Biochemist: How does a small protein grip a surface that mixes greasy patches, scattered charges and backbone groups that need hydrogen-bond partners? That is the problem posed by this 2OG-Fe(II) oxygenase from Bacteroidota and a 93-residue minibinder.

The target sequence is: MIKGVRNNERVLYKDQAYATFIWERLKNFAPEGKDSRNASGVNELFRFYKYSTGQRFKMHKDGSFERNRFEASQYTFMIYLNEAYTGGETIFASGEVIRPETGTALVFHHPLRHEGSMLTAGVKYVLRTDIMYK

The starting binder is: DEAKERFKREMEKLLESIFDLADDDDDDYDDDFDEDDFDDFFDDAIDLFNKFFNNDSSSSSGPNLILIRFNKSTLLPLFIFAIKAVKYLRKNQ

The two are predicted to dock like this:
């Protein structure tokens, strides 16, 4: 198999029931939207990510998911699915370092620059989606 | 704690299956999933997770960044979600 950026490290899965479940837990924590929009739900399109030893995710910003001209995401929702590995911290350009723990979630504004540090042992799995605003 | 460690082991098996199935590998049909084993594990996990249902917390680490530590009551739905993903991928192989 030829290792590509998208195919070997990412699996997409749509699940509205789980998006609703997450939204019911998140809605009291959800940040106010930029430009006076309100948080309206969780994107039902989930992304599983896999990182193998030797892989990293270079410093970057996340993109917005635009459902239509009235509804788009502004915040990333991410859950660490496992923790039995070395390395793989999420490091924000502002200096915050998040050590992964199974079941811990991050919510952050899409433009906040961050990276995943190199894995030196093990395999890292993450689930990602978005908080939608309208 | 025993339920949490069993959760971690079974979750990693499901995640490995998700990525193996997405790689279109047809020879993995019997390697990591047993419906009878799962039903027993699921029943035990529900009992353990119900005891910890009201222990969520959150913290903020600066503007635009929120850290949420989900408790054991949110881990079971995550596990069910992973199982649904595996079943979906198997059906669409």

Structural biologist: It has to bury nonpolar surface without stranding polar groups. All the structures and outcomes here are computed, and none reflects a measured affinity.

Biochemist: What does the first trial, I66T, do in the binder's strand?

Structural biologist: Predicted affinity is essentially unchanged. Threonine loses isoleucine's contact with target Pro31 but keeps the backbone hydrogen bond to target Val107, which suggests the backbone matters more here. The starting design remains the current lead.

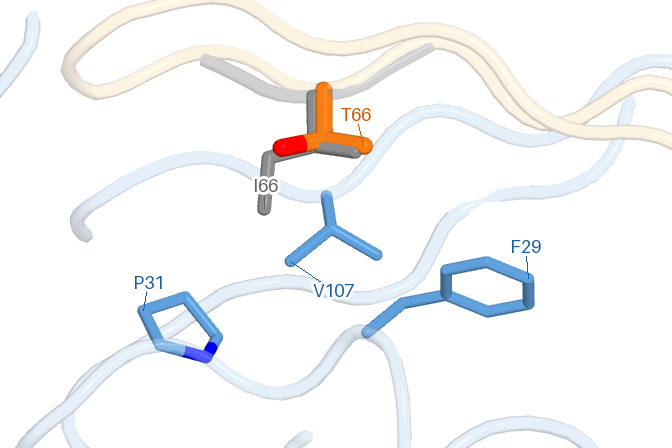
I66T near target Phe29, Pro31 and Val107, with the old side chain gray, the new one orange and target residues blue. Only one of the repeated predictions is pictured each time, with dashes for its possible hydrogen bonds; the text goes by what most predictions agree on, which may be fewer bonds.

Biochemist: And F7A, in the first helix?

Structural biologist: It underperforms in silico. Phenylalanine only grazes target Thr102, and alanine makes no lasting contact. So slight a loss hardly explains the result; the ring may support the binder's own fold.

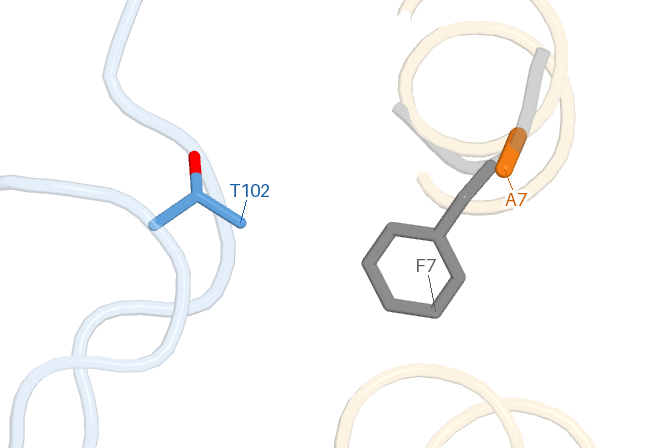
F7A beside target Thr102.

Biochemist: What about L67A, in the strand?

Structural biologist: The predicted effect is neutral. Leucine rests against target Thr104 and Leu106, whereas alanine just brushes Ala105 and Leu106. That packing appears dispensable.

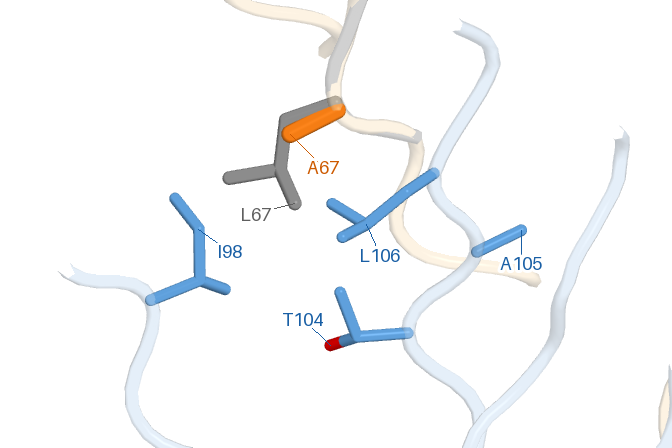
L67A with target Ile98, Thr104, Ala105 and Leu106.

Biochemist: How does A85G fare in the third helix?

Structural biologist: It is far less likely to bind, by the model. Alanine's methyl sits against target Tyr13 and Phe48; with glycine, the binder cannot be placed reliably. Glycine probably both leaves a gap and loosens the helix.

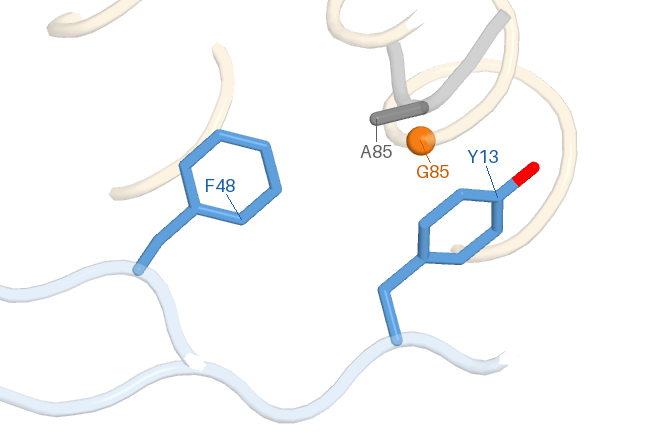
A85G beside target Tyr13 and Phe48.

Biochemist: What happens with F70H, in the loop after the strand?

Structural biologist: It performs about as well in silico. Phenylalanine meets target Phe77 and Ala105, while histidine lies against Gly103 instead. A more polar ring seems acceptable, though it is not kept.

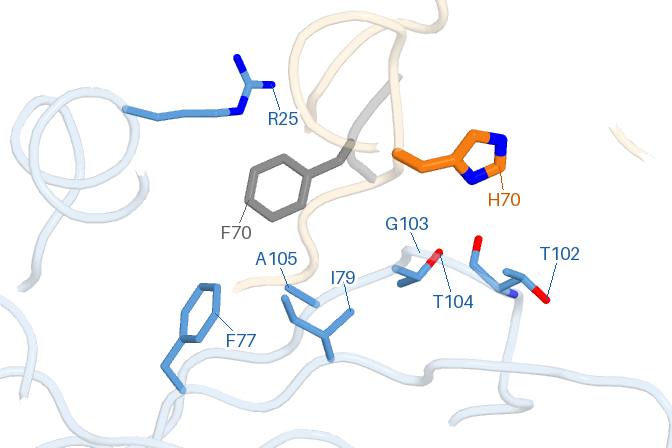
F70H among target residues including Phe77, Gly103 and Ala105.

Biochemist: And L78F, in the third helix?

Structural biologist: Predicted affinity decreases. Leucine nestles against target Tyr18, Ile79 and Leu81. Phenylalanine keeps Ile79, reaches Ile22 and Leu127, and makes a backbone hydrogen bond to Tyr18, but loses the Tyr18 and Leu81 packing. Binder Pro77 also gains a backbone bond to target Tyr18, and binder Leu75 meets target Thr102. Despite those additions, the rigid ring presumably fits less well.

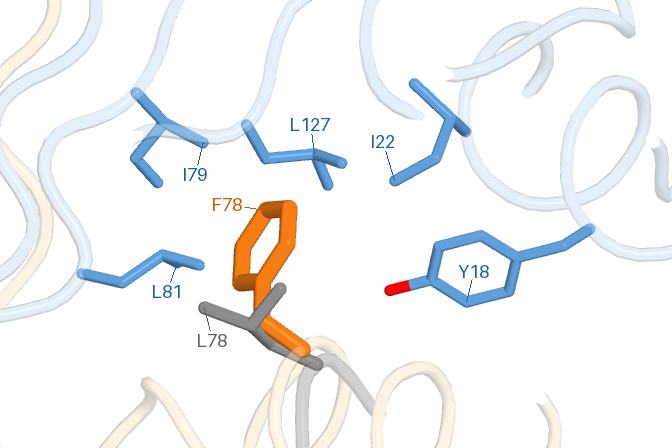
L78F with target Tyr18, Ile22, Ile79, Leu81 and Leu127.

Biochemist: What does L75A do in the same helix?

Structural biologist: The predicted effect is negligible. Leucine only skims target Gly103, so alanine, with no persistent contact, gives up little.

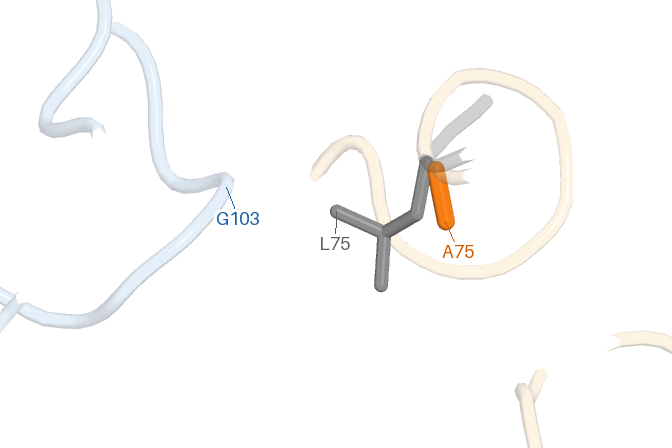
L75A near target Gly103.

Biochemist: How about A85H?

Structural biologist: It is expected to be a much weaker binder. Alanine's fit against target Tyr13 and Phe48 gives way to a complex with no dependable arrangement. The imidazole is probably too bulky for that space.

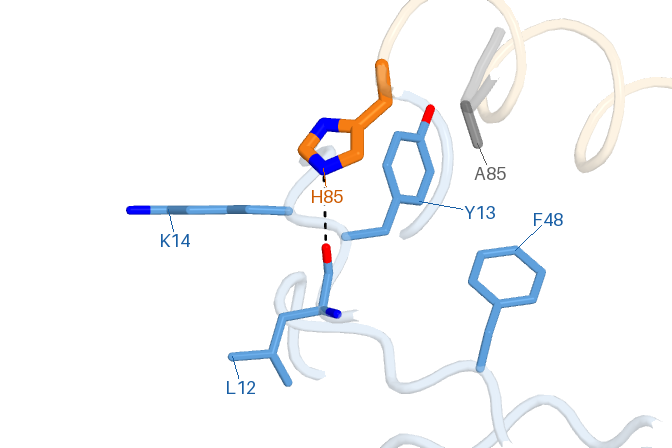
A85H with target Leu12, Tyr13, Lys14 and Phe48.

Biochemist: And P77I, early in the third helix?

Structural biologist: The predicted effect is negative. Proline touches target Phe21. Isoleucine keeps that contact and adds Tyr18, but binder Leu78 loses its own hold on that tyrosine. The branched side chain may crowd its neighbor.

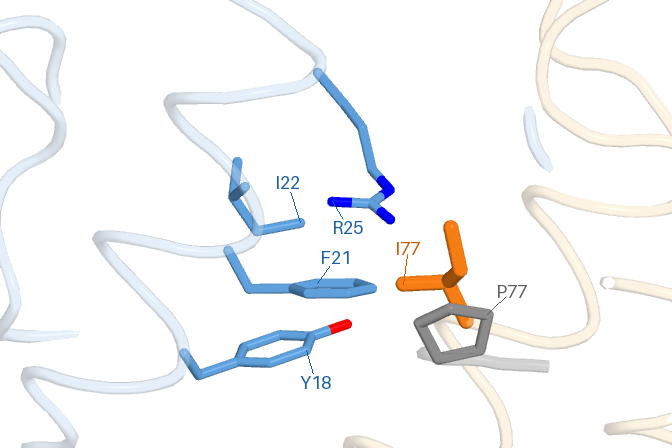
P77I with target Tyr18, Phe21, Ile22 and Arg25.

Biochemist: What about L89W, farther along that helix?

Structural biologist: It is less likely to bind, by the model. Tryptophan presses on target Val11, which leucine scarcely reaches, but the binder shifts. Binder Phe70 gains target Gly103, while binder Asn64 loses its hydrogen bonds to target Lys34 and His109, along with its packing on the latter. Local bulk seems to cost contacts far away.

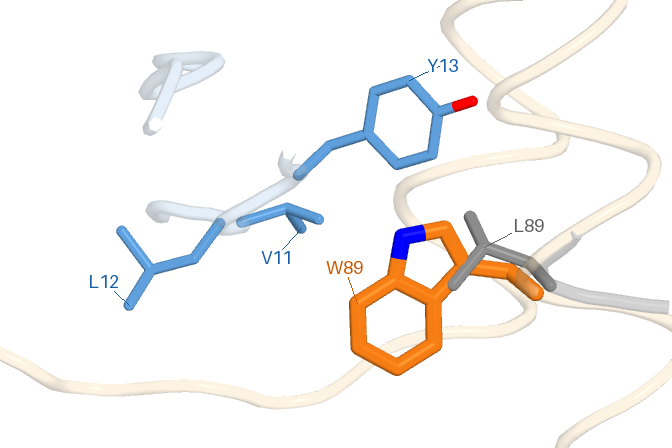
L89W beside target Val11, Leu12 and Tyr13.

Biochemist: What comes of T74E, near the start of that helix?

Structural biologist: Predicted affinity increases. Threonine hardly reaches target Phe21 and Arg25, whereas glutamate lies along Arg25 and forms a salt bridge with it. Its length and negative charge plausibly explain the gain. Elsewhere, binder Leu67 picks up target Ile98, binder Phe70 trades target Ala105 for Ile22, and binder Asn64 loses its bond to target Lys34. This becomes the current lead.

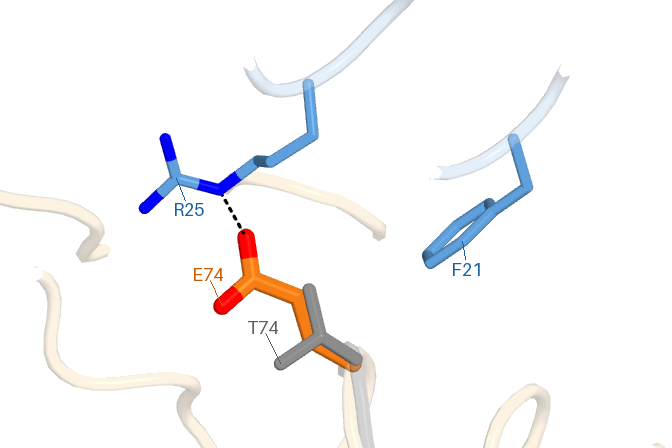
T74E with target Phe21 and Arg25.

Biochemist: On that background, what does L65F do in the strand?

Structural biologist: Predicted affinity holds about steady. Leucine touches target Phe92 and Phe108; phenylalanine keeps Phe92 and swaps Phe108 for Glu96, Ile98 and Leu106. Binder Leu67 loses target Ile98, so packing looks redistributed, and leucine stays.

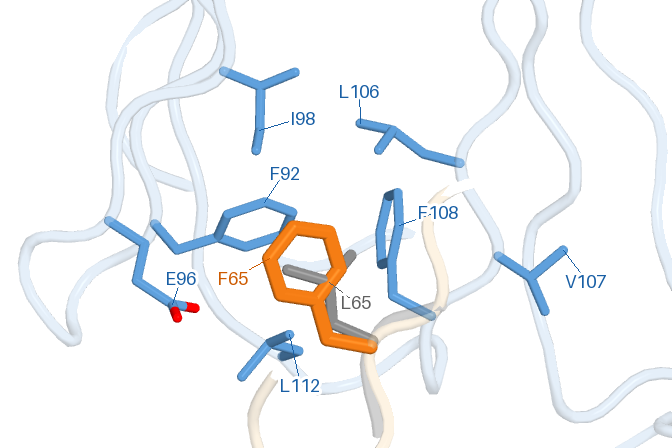
L65F among target residues including Phe92, Glu96, Ile98, Leu106 and Phe108.

Biochemist: And A85E?

Structural biologist: It underperforms badly in silico. Glutamate keeps none of alanine's hold on target Tyr13 and Phe48, and the binder moves. Binder Phe81 loses target Asp15 and Tyr18, and binder Ile18 loses target Val11, although binder Ser59 and Phe70 gain target Phe29 and Ala105, respectively. Together with glycine and histidine, this suggests a snug space suited to a methyl group.

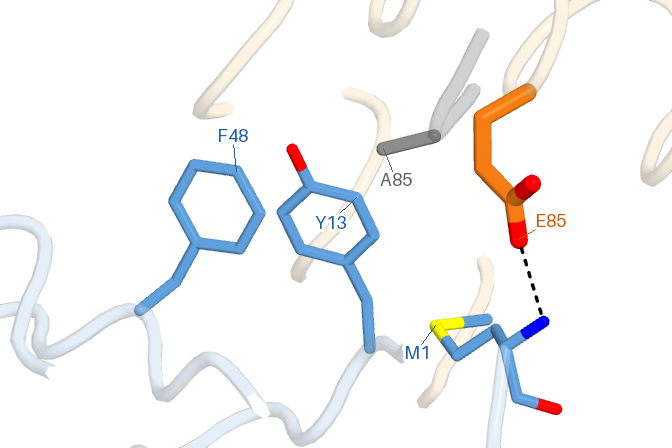
A85E with target Met1, Tyr13 and Phe48.

Biochemist: How does K8F fare in the first helix?

Structural biologist: It is expected to be a weaker binder. Both side chains touch target Thr102, but only lysine forms a salt bridge with target Glu83. Losing that charge pair is the likely cost.

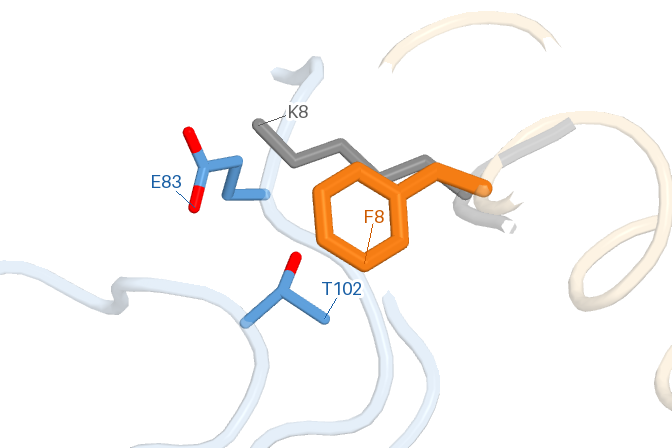
K8F beside target Glu83 and Thr102.

Biochemist: What does I66T do in the current lead?

Structural biologist: The predicted effect is again neutral. Either residue makes the backbone hydrogen bond to target Val107, and both are beta-branched, which suits a strand. Isoleucine stays.

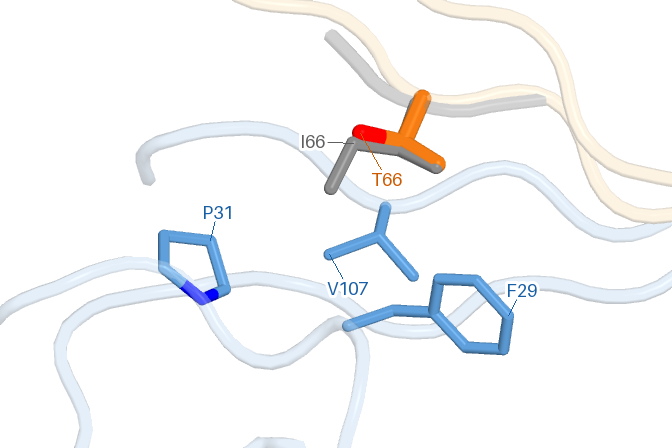
I66T with target Phe29, Pro31 and Val107.

Biochemist: And N64W, in the loop before the strand?

Structural biologist: It is about as likely to bind, by the model. Asparagine's backbone bond to target His109 gives way to tryptophan resting on target Tyr75, and the binder shifts. The exchange seems roughly even and is not adopted.

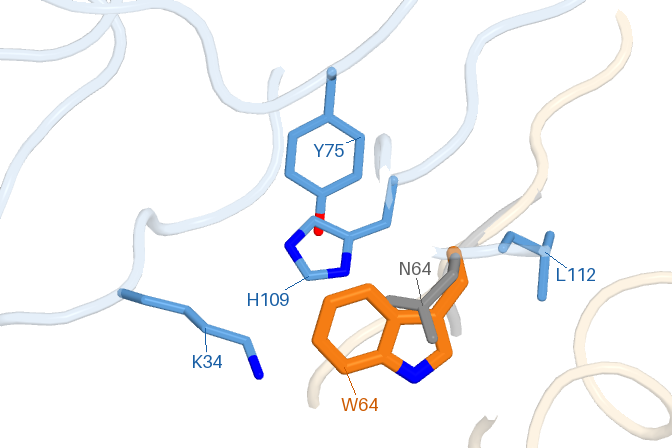
N64W with target Lys34, Tyr75, His109 and Leu112.

Biochemist: What about P77Q?

Structural biologist: It outperforms the current lead in silico and takes its place. Glutamine touches target Phe21 just as proline does, so the contacts do not explain the gain. Removing proline is unlikely to be the whole story, given isoleucine's result on the earlier background. A flexible side chain unbranched near the backbone may simply sit more comfortably.

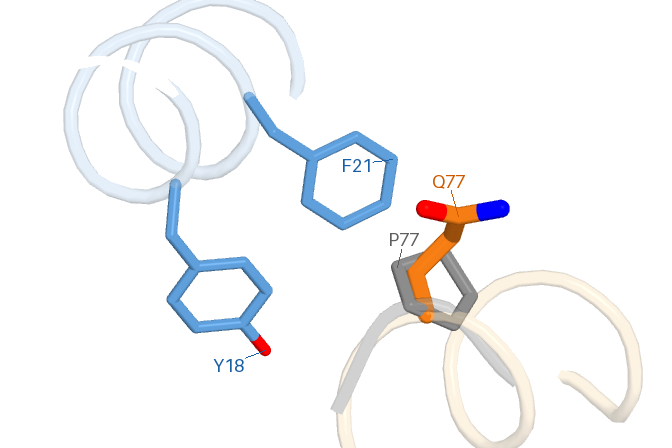
P77Q beside target Tyr18 and Phe21.

Biochemist: With glutamine in place, what does L65F do?

Structural biologist: Predicted affinity stays much the same. Both residues contact target Phe92, Ile98 and Leu106. Phenylalanine exchanges Phe108 for Glu96, and binder Asn64 gains a hydrogen bond to target Ser94. The patch apparently accepts either hydrophobic residue, and leucine is retained.

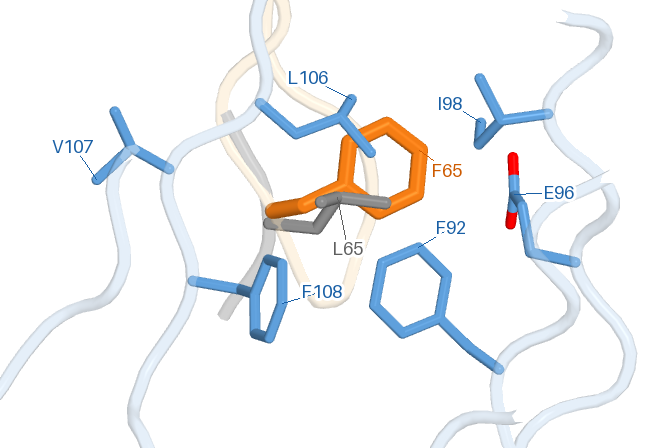
L65F among target residues including Phe92, Glu96, Ile98, Leu106 and Phe108.

Biochemist: Which design comes out best overall?

Structural biologist: The one carrying T74E/P77Q. It is expected to be a much stronger binder than the starting design, and its interface is predicted with confidence.

Its sequence is: DEAKERFKREMEKLLESIFDLADDDDDDYDDDFDEDDFDDFFDDAIDLFNKFFNNDSSSSSGPNLILIRFNKSELLQLFIFAIKAVKYLRKNQ

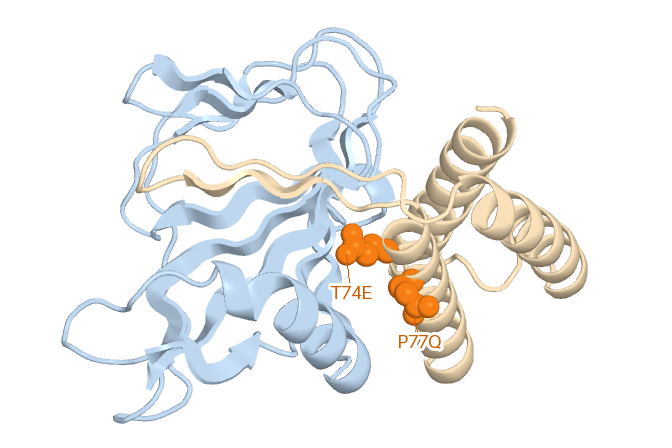
The final complex, with the target pale blue, the binder pale orange and the side chains that differ from the start as orange spheres.

Biochemist: So what does this target want from a binder?

Structural biologist: The predictions favor close hydrophobic packing supported by matched charges. Binder Leu15, Ile18, Phe19, Phe81 and Tyr88 cover the patch around target Val11, Tyr13 and Phe48, although no trial tests them. Binder position 85 is best left as alanine and 78 as leucine. Lys8 and Glu74 supply opposite charges for target Glu83 and Arg25, glutamine is preferred at 77, and Phe7 is worth keeping despite its slight contact.

The binder's strand pairs with target Ala105 and Val107 through its backbone, and positions 64 to 67, 70 and 75 tolerate the replacements tried. The predictions argue against glycine, bulk or charge at binder position 85, aromatic rings at 8, 78 and 89, and isoleucine at 77.